The target is a putative quinol monooxygenase from Vitreimonas.

Target sequence: MVWEVLREPHPSKSAHSAAVCLVVRAEARNGAEERVGKLLREFAYQVRNDELGCDSYVVTRLMGADGHFAAHARFVDFTAFRAHGETEHLESLLDRLTPLLASPFSMEIYFEL

Starting nanobody, numbered sequentially along the chain: QVQLVESGGGLVQAGGSLRLSCAASGSTFSILYMGWYRQAPGKQRDFLAVITADGNPSYADSVKGRFTISRDNAKNTAYLQMNSLKVEDTAVYYCAAKDEDDPATKYWGQGTQVTVSS

Backbone model:
């Protein structure tokens, strides 16, 4: 699970100074589009205000497809990104969000060049 | 337990500058990520800037180029230099601190008022 990667030691050293960028894609089940959108917006606000190491967290909806969402986030370094994976609010989001998704969400993790 | 005390707020004319200070006590300052937020009346609290324990700063787009965060580990203090101030920058400014190895807690100062007059 991509979520489990966030919770385990990463082979790259946490002292790596490069920012970490995250791209998440999620598809809501039919009829759950507004609930997924609301949960994601509330989560983005919580991350931006509670995680000092997250300097951007933007949730978007695919143009022309109400049930398809993306999140674009930037964490100031790998330590901040790992801390994100250990938050209670992420755990809570995943519990509430997973039953509303049509399929498992996808996540791609990048070091900023 | 970390205690944060902000200072340096006040009244300033638009186009002016202020430097806010945040003195930290009660923990090892050098491992803390330090940050600044602000809240205008009736609005949600906004992230402004963060500086990592290693001294790497990052900024919200709304303040890039005008605000500079810095830290002095010898004085256990973080700073926010605010230049080219606008009336829209009027708010209570809060210092925040976090040990990124402790996901459960984040520390807040009591806030300092900044008022920008035209």
């Amino acid at each position: 699970m991509v979520w489990e990667v966030l919770r385990e030691p990463h082979p790259s050293k946490s002292a790596h100074s490069a920012a970490v960028c995250l791209v998440v894609r999620a598809e809501a089940r039919n009829g759950a589009e507004e609930r997924v959108g609301k949960l994601l917006r509330e989560f983005a606000y919580q991350v931006r205000n509670d995680e000092l190491g997250c300097d951007s967290y933007v949730v978007t909806r695919l143009m022309g497809a109400d049930g398809h969402f993306a999140a674009h986030a930037r964490f100031v370094d790998f330590t901040a990104f790992r801390a994100h994976g250990e938050t209670e609010h992420l755990e809570s989001l995943l519990d509430r969000l997973t039953p509303l998704l049509a399929s498992p969400f996808s996540m791609e993790i990048y070091f900023e060049l | 337990q970390v205690q944060l005390v902000e200072s340096g707020g006040g009244l300033v004319q638009a186009g002016g500058s202020l430097r806010l200070s945040c003195a930290a006590s009660g923990s090892t300052f050098s491992i803390l990520y330090m940050g600044w937020y602000r809240q205008a009346p009736g609005k949600q609290r906004d992230f402004l800037a963060v500086i990592t324990a290693d001294g790497n700063p990052s900024y919200a787009d709304s303040v890039k180029g005008r605000f500079t965060i810095s830290r002095d580990n010898a004085k256990n203090t973080a700073y926010l230099q605010m230049n080219s101030l606008k009336v829209e920058d009027t708010a209570v400014y809060y210092c925040a601190a976090k040990d990124e190895d402790d996901p459960a807690t984040k520390y807040w100062g009591q806030g300092t008022q900044v008022t920008v007059s035209s």

All structures and binding effects here are computed predictions, with no experimental measurements behind them.

What does M34->P do in the nanobody's CDR1? The methionine only grazes the target's L52. This variant is predicted to bind worse, and the model cannot place it reliably. Proline restricts the backbone and may distort the neighbouring binder residue Y33.

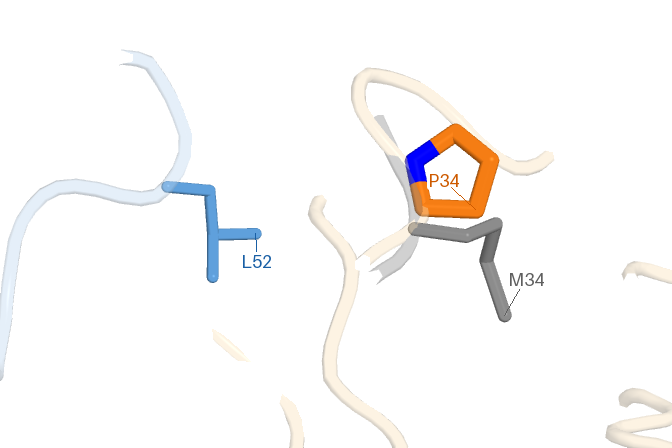
M34->P beside the target's L52, with the old side chain in gray, the new one in orange and target residues in blue. Each close-up shows one of several predicted models, with close polar atoms joined by dashes; the text follows the consensus of the predictions, so the two can differ.

How does S58->R fare in CDR2? The serine hydrogen-bonds to the target's D55 and R74 and rests against D55. Predicted binding is sharply reduced, with no dependable pose. Arginine could pair with an aspartate, but here it probably crowds a tight spot and repels R74.

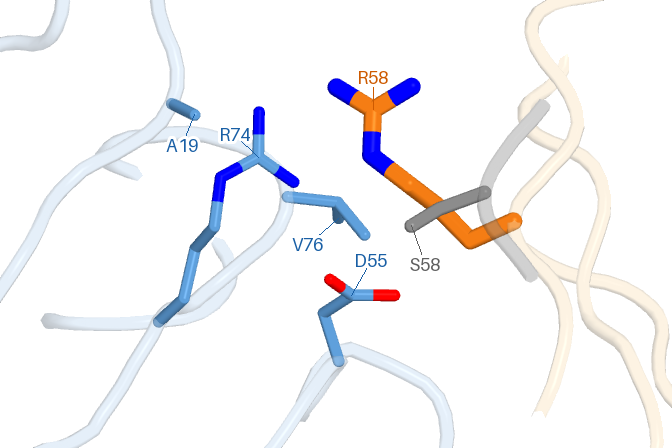
S58->R near the target's D55, R74 and V76.

What about Y33->Q + S58->R? Besides the same serine, this replaces a CDR1 tyrosine that packs against the target's L52, V76 and D77 and hydrogen-bonds to D77. The result is a large predicted loss and an uncertain pose. Since S58->R does that alone, glutamine's share is unknown.

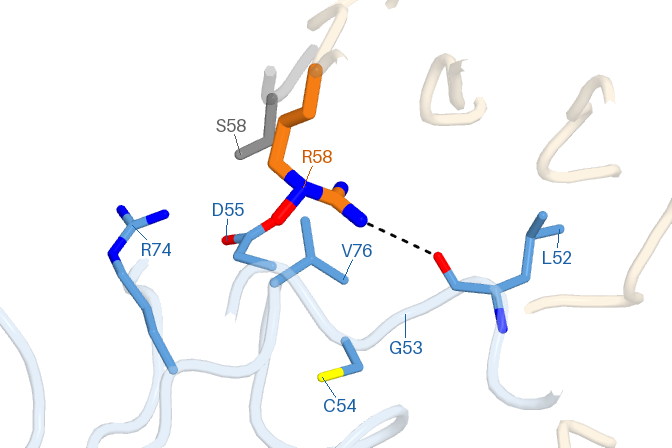
S58->R in the double variant, with the target's L52, D55, R74 and V76.

And Y33->K by itself? The tyrosine spans the target's hydrophobic L52 and V76 and acidic D77. By the model, this variant is far less likely to bind, and no clear pose emerges. Lysine complements D77 in charge, but likely cannot replace the ring's broad packing surface.

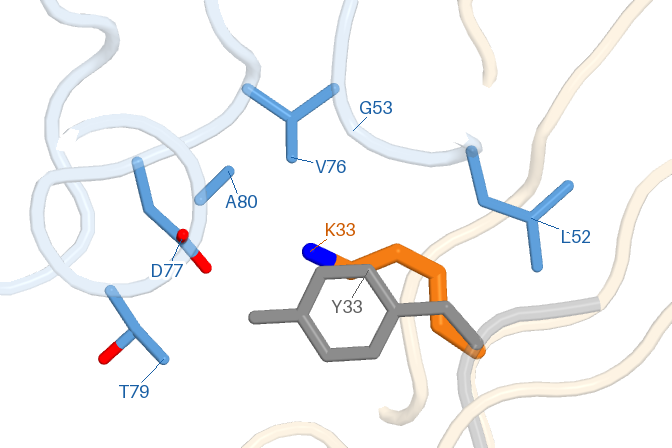
Y33->K among the target's L52, V76, D77 and A80.

What happens with Y33->H + S58->H? Histidines replace the tyrosine on the target's L52, V76 and D77 and the serine at its D55 and R74. The modelled interaction gets much weaker, and the pose is unreliable. Histidine may be too short for the first site and too bulky for the second, though the swaps cannot be separated.

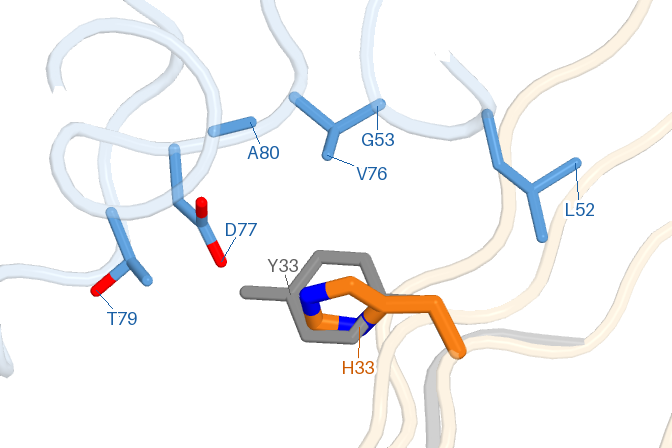
Y33->H, laid onto the earlier design's pose, near the target's L52, V76 and D77.

Where does K106->N in CDR3 lead? The lysine hydrogen-bonds to the backbone of the target's N49 and lies against D50. The variant is predicted to bind better and becomes the current lead. Asparagine keeps both contacts, while the binder's Y33 gains packing on the target's G53 and A80 and a hydrogen bond to A80's backbone. The shorter side chain may let the nanobody settle closer.

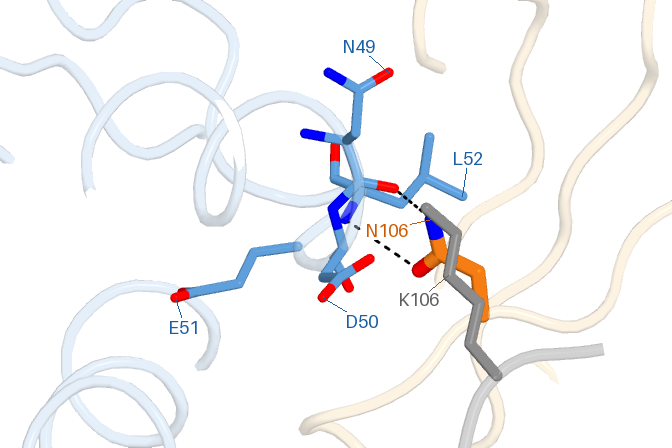
K106->N beside the target's N49, D50, E51 and L52.

Next door, what does T105->Y change? This CDR3 threonine has no lasting contact with the target. Predicted binding is essentially unchanged, so the current lead stays. The tyrosine finds no steady partner either, and the binder's Y33 loses some contacts, apparently at little cost.

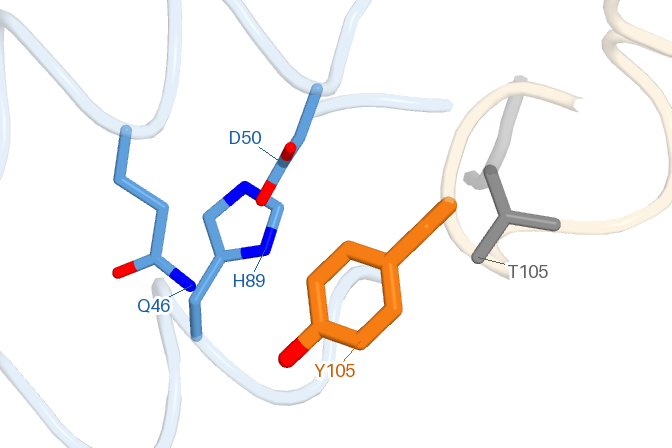
T105->Y near the target's Q46, D50 and H89.

What comes of reversing a CDR3 charge with K98->E? In the current lead, the lysine hydrogen-bonds to the backbone of the target's D50 and packs on E51 and L52. Predicted binding is greatly reduced, with no trustworthy pose. A glutamate is plausibly repelled by the acidic D50 and E51.

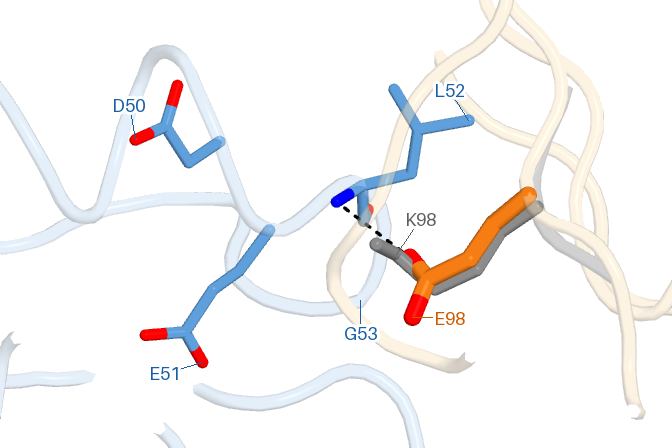
K98->E by the target's D50, E51, L52 and G53.

How about N56->R + D102->S, in CDR2 and CDR3? Neither original residue touches the target consistently. The pair brings a predicted gain and is carried forward. R56 forms a salt bridge with the target's D77, hydrogen-bonds to the backbones of S17 and V76, and packs on S17. S102 makes no steady contact, while the binder's R45 now meets the target's N49. Arginine's reach is an appealing explanation, but removing a negative charge near an acidic surface could also help, and neither swap is tested alone.

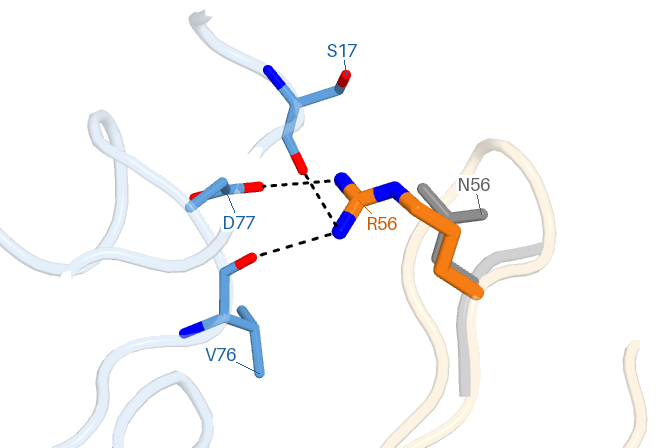
N56->R with the target's S17, V76 and D77.

What does L32->I + A104->G do? The CDR1 leucine brushes the target's T79, and the CDR3 alanine brushes T87. The variant is predicted to bind much worse and has no settled pose. Such light contacts do not explain this. Branching near the backbone or added flexibility might alter either loop.

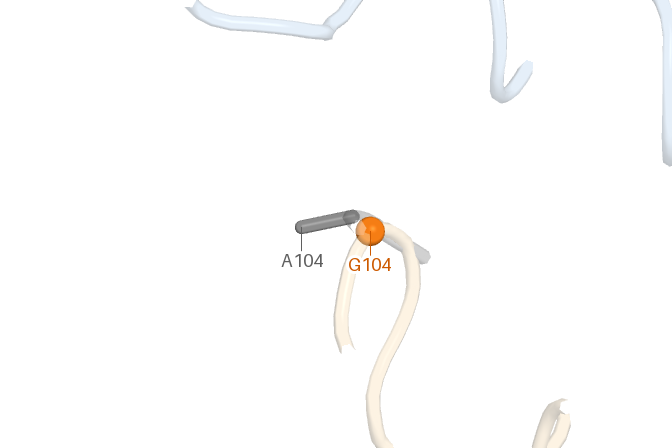
A104->G, laid onto the earlier design's pose, with no target residue close enough to draw.

How does T105->H play out? In the current lead, the threonine now packs against the target's D50. The model rates this variant far less likely to bind and cannot position it confidently. The reason is unclear, since the larger tyrosine was tolerated, although in an earlier lead where this position had no steady contact.

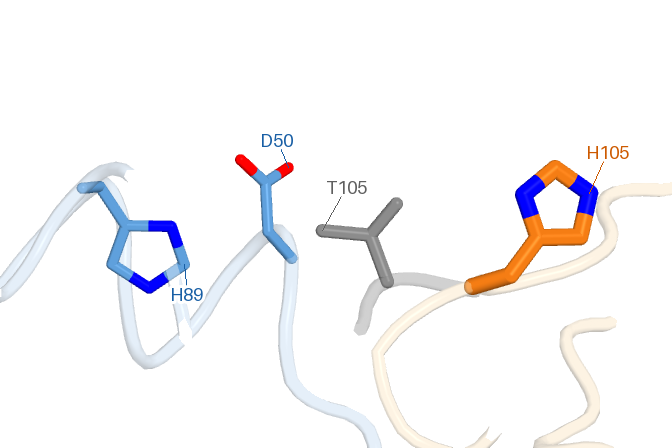
T105->H, laid onto the earlier design's pose, near the target's D50 and H89.

What follows from K98->S? By now, the lysine only skims the target's L52 and A83. Predicted binding is improved, making this the current lead. Serine has no steady target contact, but other CDR3 residues gain some: P103 packs on the target's T79, and A104 and N106 on its E51. The binder's R45 loses its packing on the target's N49. A small, neutral residue probably gives the loop room without the repulsion suspected for glutamate.

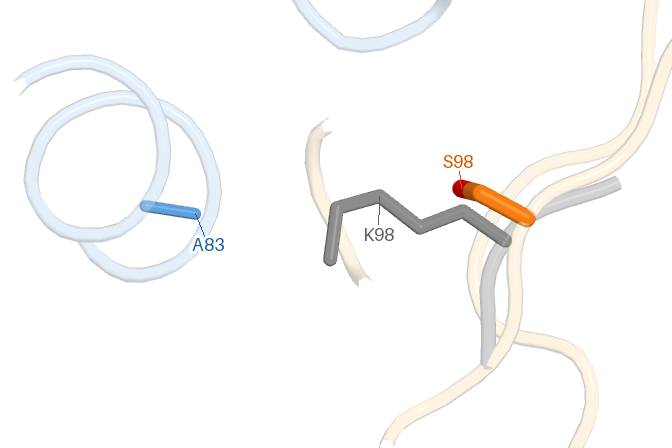
K98->S near the target's A83.

What is the effect of Y33->L? The tyrosine now covers the target's L52, G53, V76, D77 and A80, hydrogen-bonding to D77 and the A80 backbone. The modelled interaction becomes far weaker. Leucine retains only the packing on L52 and V76, and the binder's P103, A104 and N106 lose contacts too. Hydrophobicity alone seems insufficient without tyrosine's reach and hydroxyl.

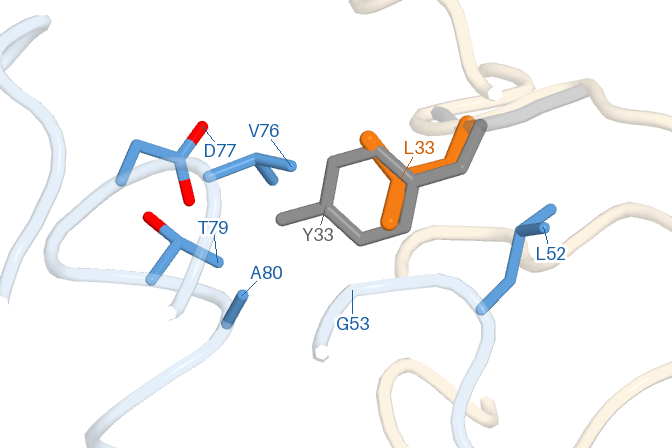
Y33->L among the target's L52, V76, D77 and A80.

How does A97->L + N106->V fare in CDR3? The alanine just reaches the target's L52, while the asparagine hydrogen-bonds to the backbones of N49, D50 and L52 and packs along D50, E51 and L52. This pair is predicted to bind worse. L97 still makes only glancing contact, V106 keeps just the packing on D50, and the binder's R56 loses its salt bridge. Valine's lack of a polar side chain is a likely cause, though leucine may contribute.

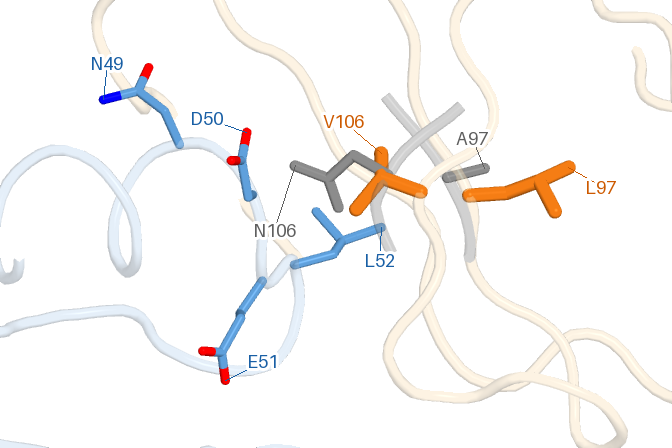
N106->V + A97->L beside the target's N49, D50, E51 and L52.

What about G35->N in CDR1? The glycine lightly touches the target's L52. A large predicted loss follows, with no reliable pose. Having no side chain here may be what leaves room for L52.

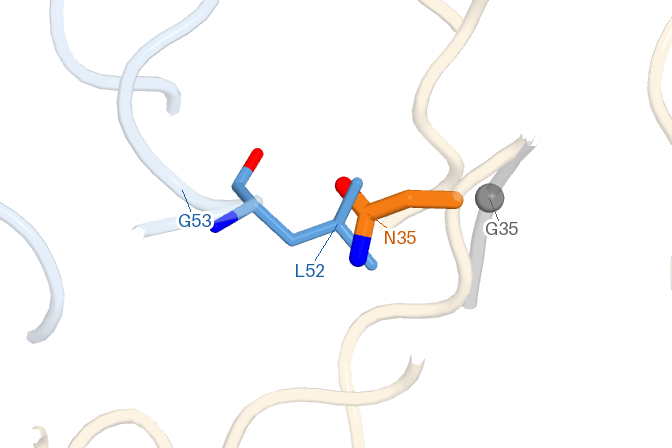
G35->N, laid onto the earlier design's pose, near the target's L52 and G53.

What happens when N106->K restores the starting residue? The asparagine is bonded to the target's backbone at N49, D50 and L52. Predicted binding drops steeply. Lysine now makes no steady contact, the binder's A104 leaves the target's E51 and A83, and the binder's R45 loses a hydrogen bond to N49. Lysine did make contact in the starting design, so the revised CDR3 may sit in a way that suits only a shorter side chain.

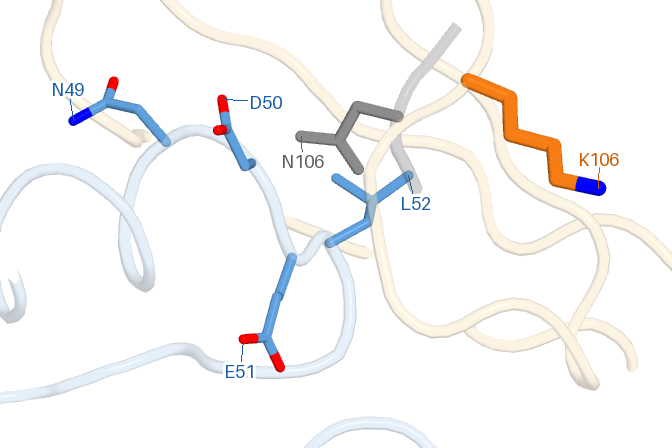
N106->K by the target's N49, D50, E51 and L52.

What does L32->Q do in CDR1? The leucine is in faint contact with the target's T79. Predicted binding stays about the same, and the current lead is kept. Glutamine merely brushes D77 and T79, with small contact changes elsewhere, suggesting a position at the rim of the interface.

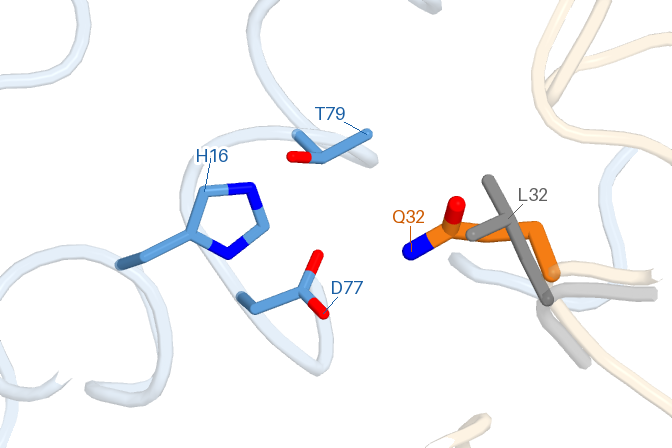
L32->Q near the target's H16, D77 and T79.

The best design overall carries N56->R + K98->S + D102->S + K106->N. It is predicted to bind far better than the starting nanobody, with a confidently modelled interface.

Its sequence: QVQLVESGGGLVQAGGSLRLSCAASGSTFSILYMGWYRQAPGKQRDFLAVITADGRPSYADSVKGRFTISRDNAKNTAYLQMNSLKVEDTAVYYCAASDEDSPATNYWGQGTQVTVSS

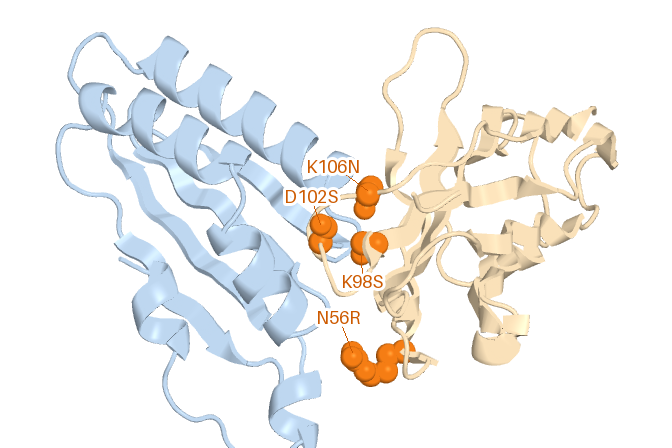
The final complex, with the target in pale blue, the binder in pale orange and side chains that differ from the start as orange spheres.

The predictions favor a binder that surrounds the target's L52 with aromatic and hydrophobic side chains, here Y33, Y37, F47 and V50, and hydrogen-bonds to the backbone nearby. Binder position 33 does best as tyrosine, which both packs and bonds to the target's D77 and A80. Position 106 favors asparagine, a short polar partner for the target's N49 to L52 backbone, and position 58 a small serine at the target's D55. Arginine at binder position 56 reaches the target's D77, though its predicted benefit is shared with serine at 102. A small, neutral residue at 98 appears to let the binder's P103 and A104 lie against the target.

On the binder, the predictions argue against replacing Y33, adding bulk at 35 or 58, and placing proline at 34, glutamate at 98 or histidine at 105. They also discourage relying on charge alone: lysine at 33 or 106 and arginine at 58 all sit near target acids, yet each is predicted to bind worse than the neutral residue the final design has there.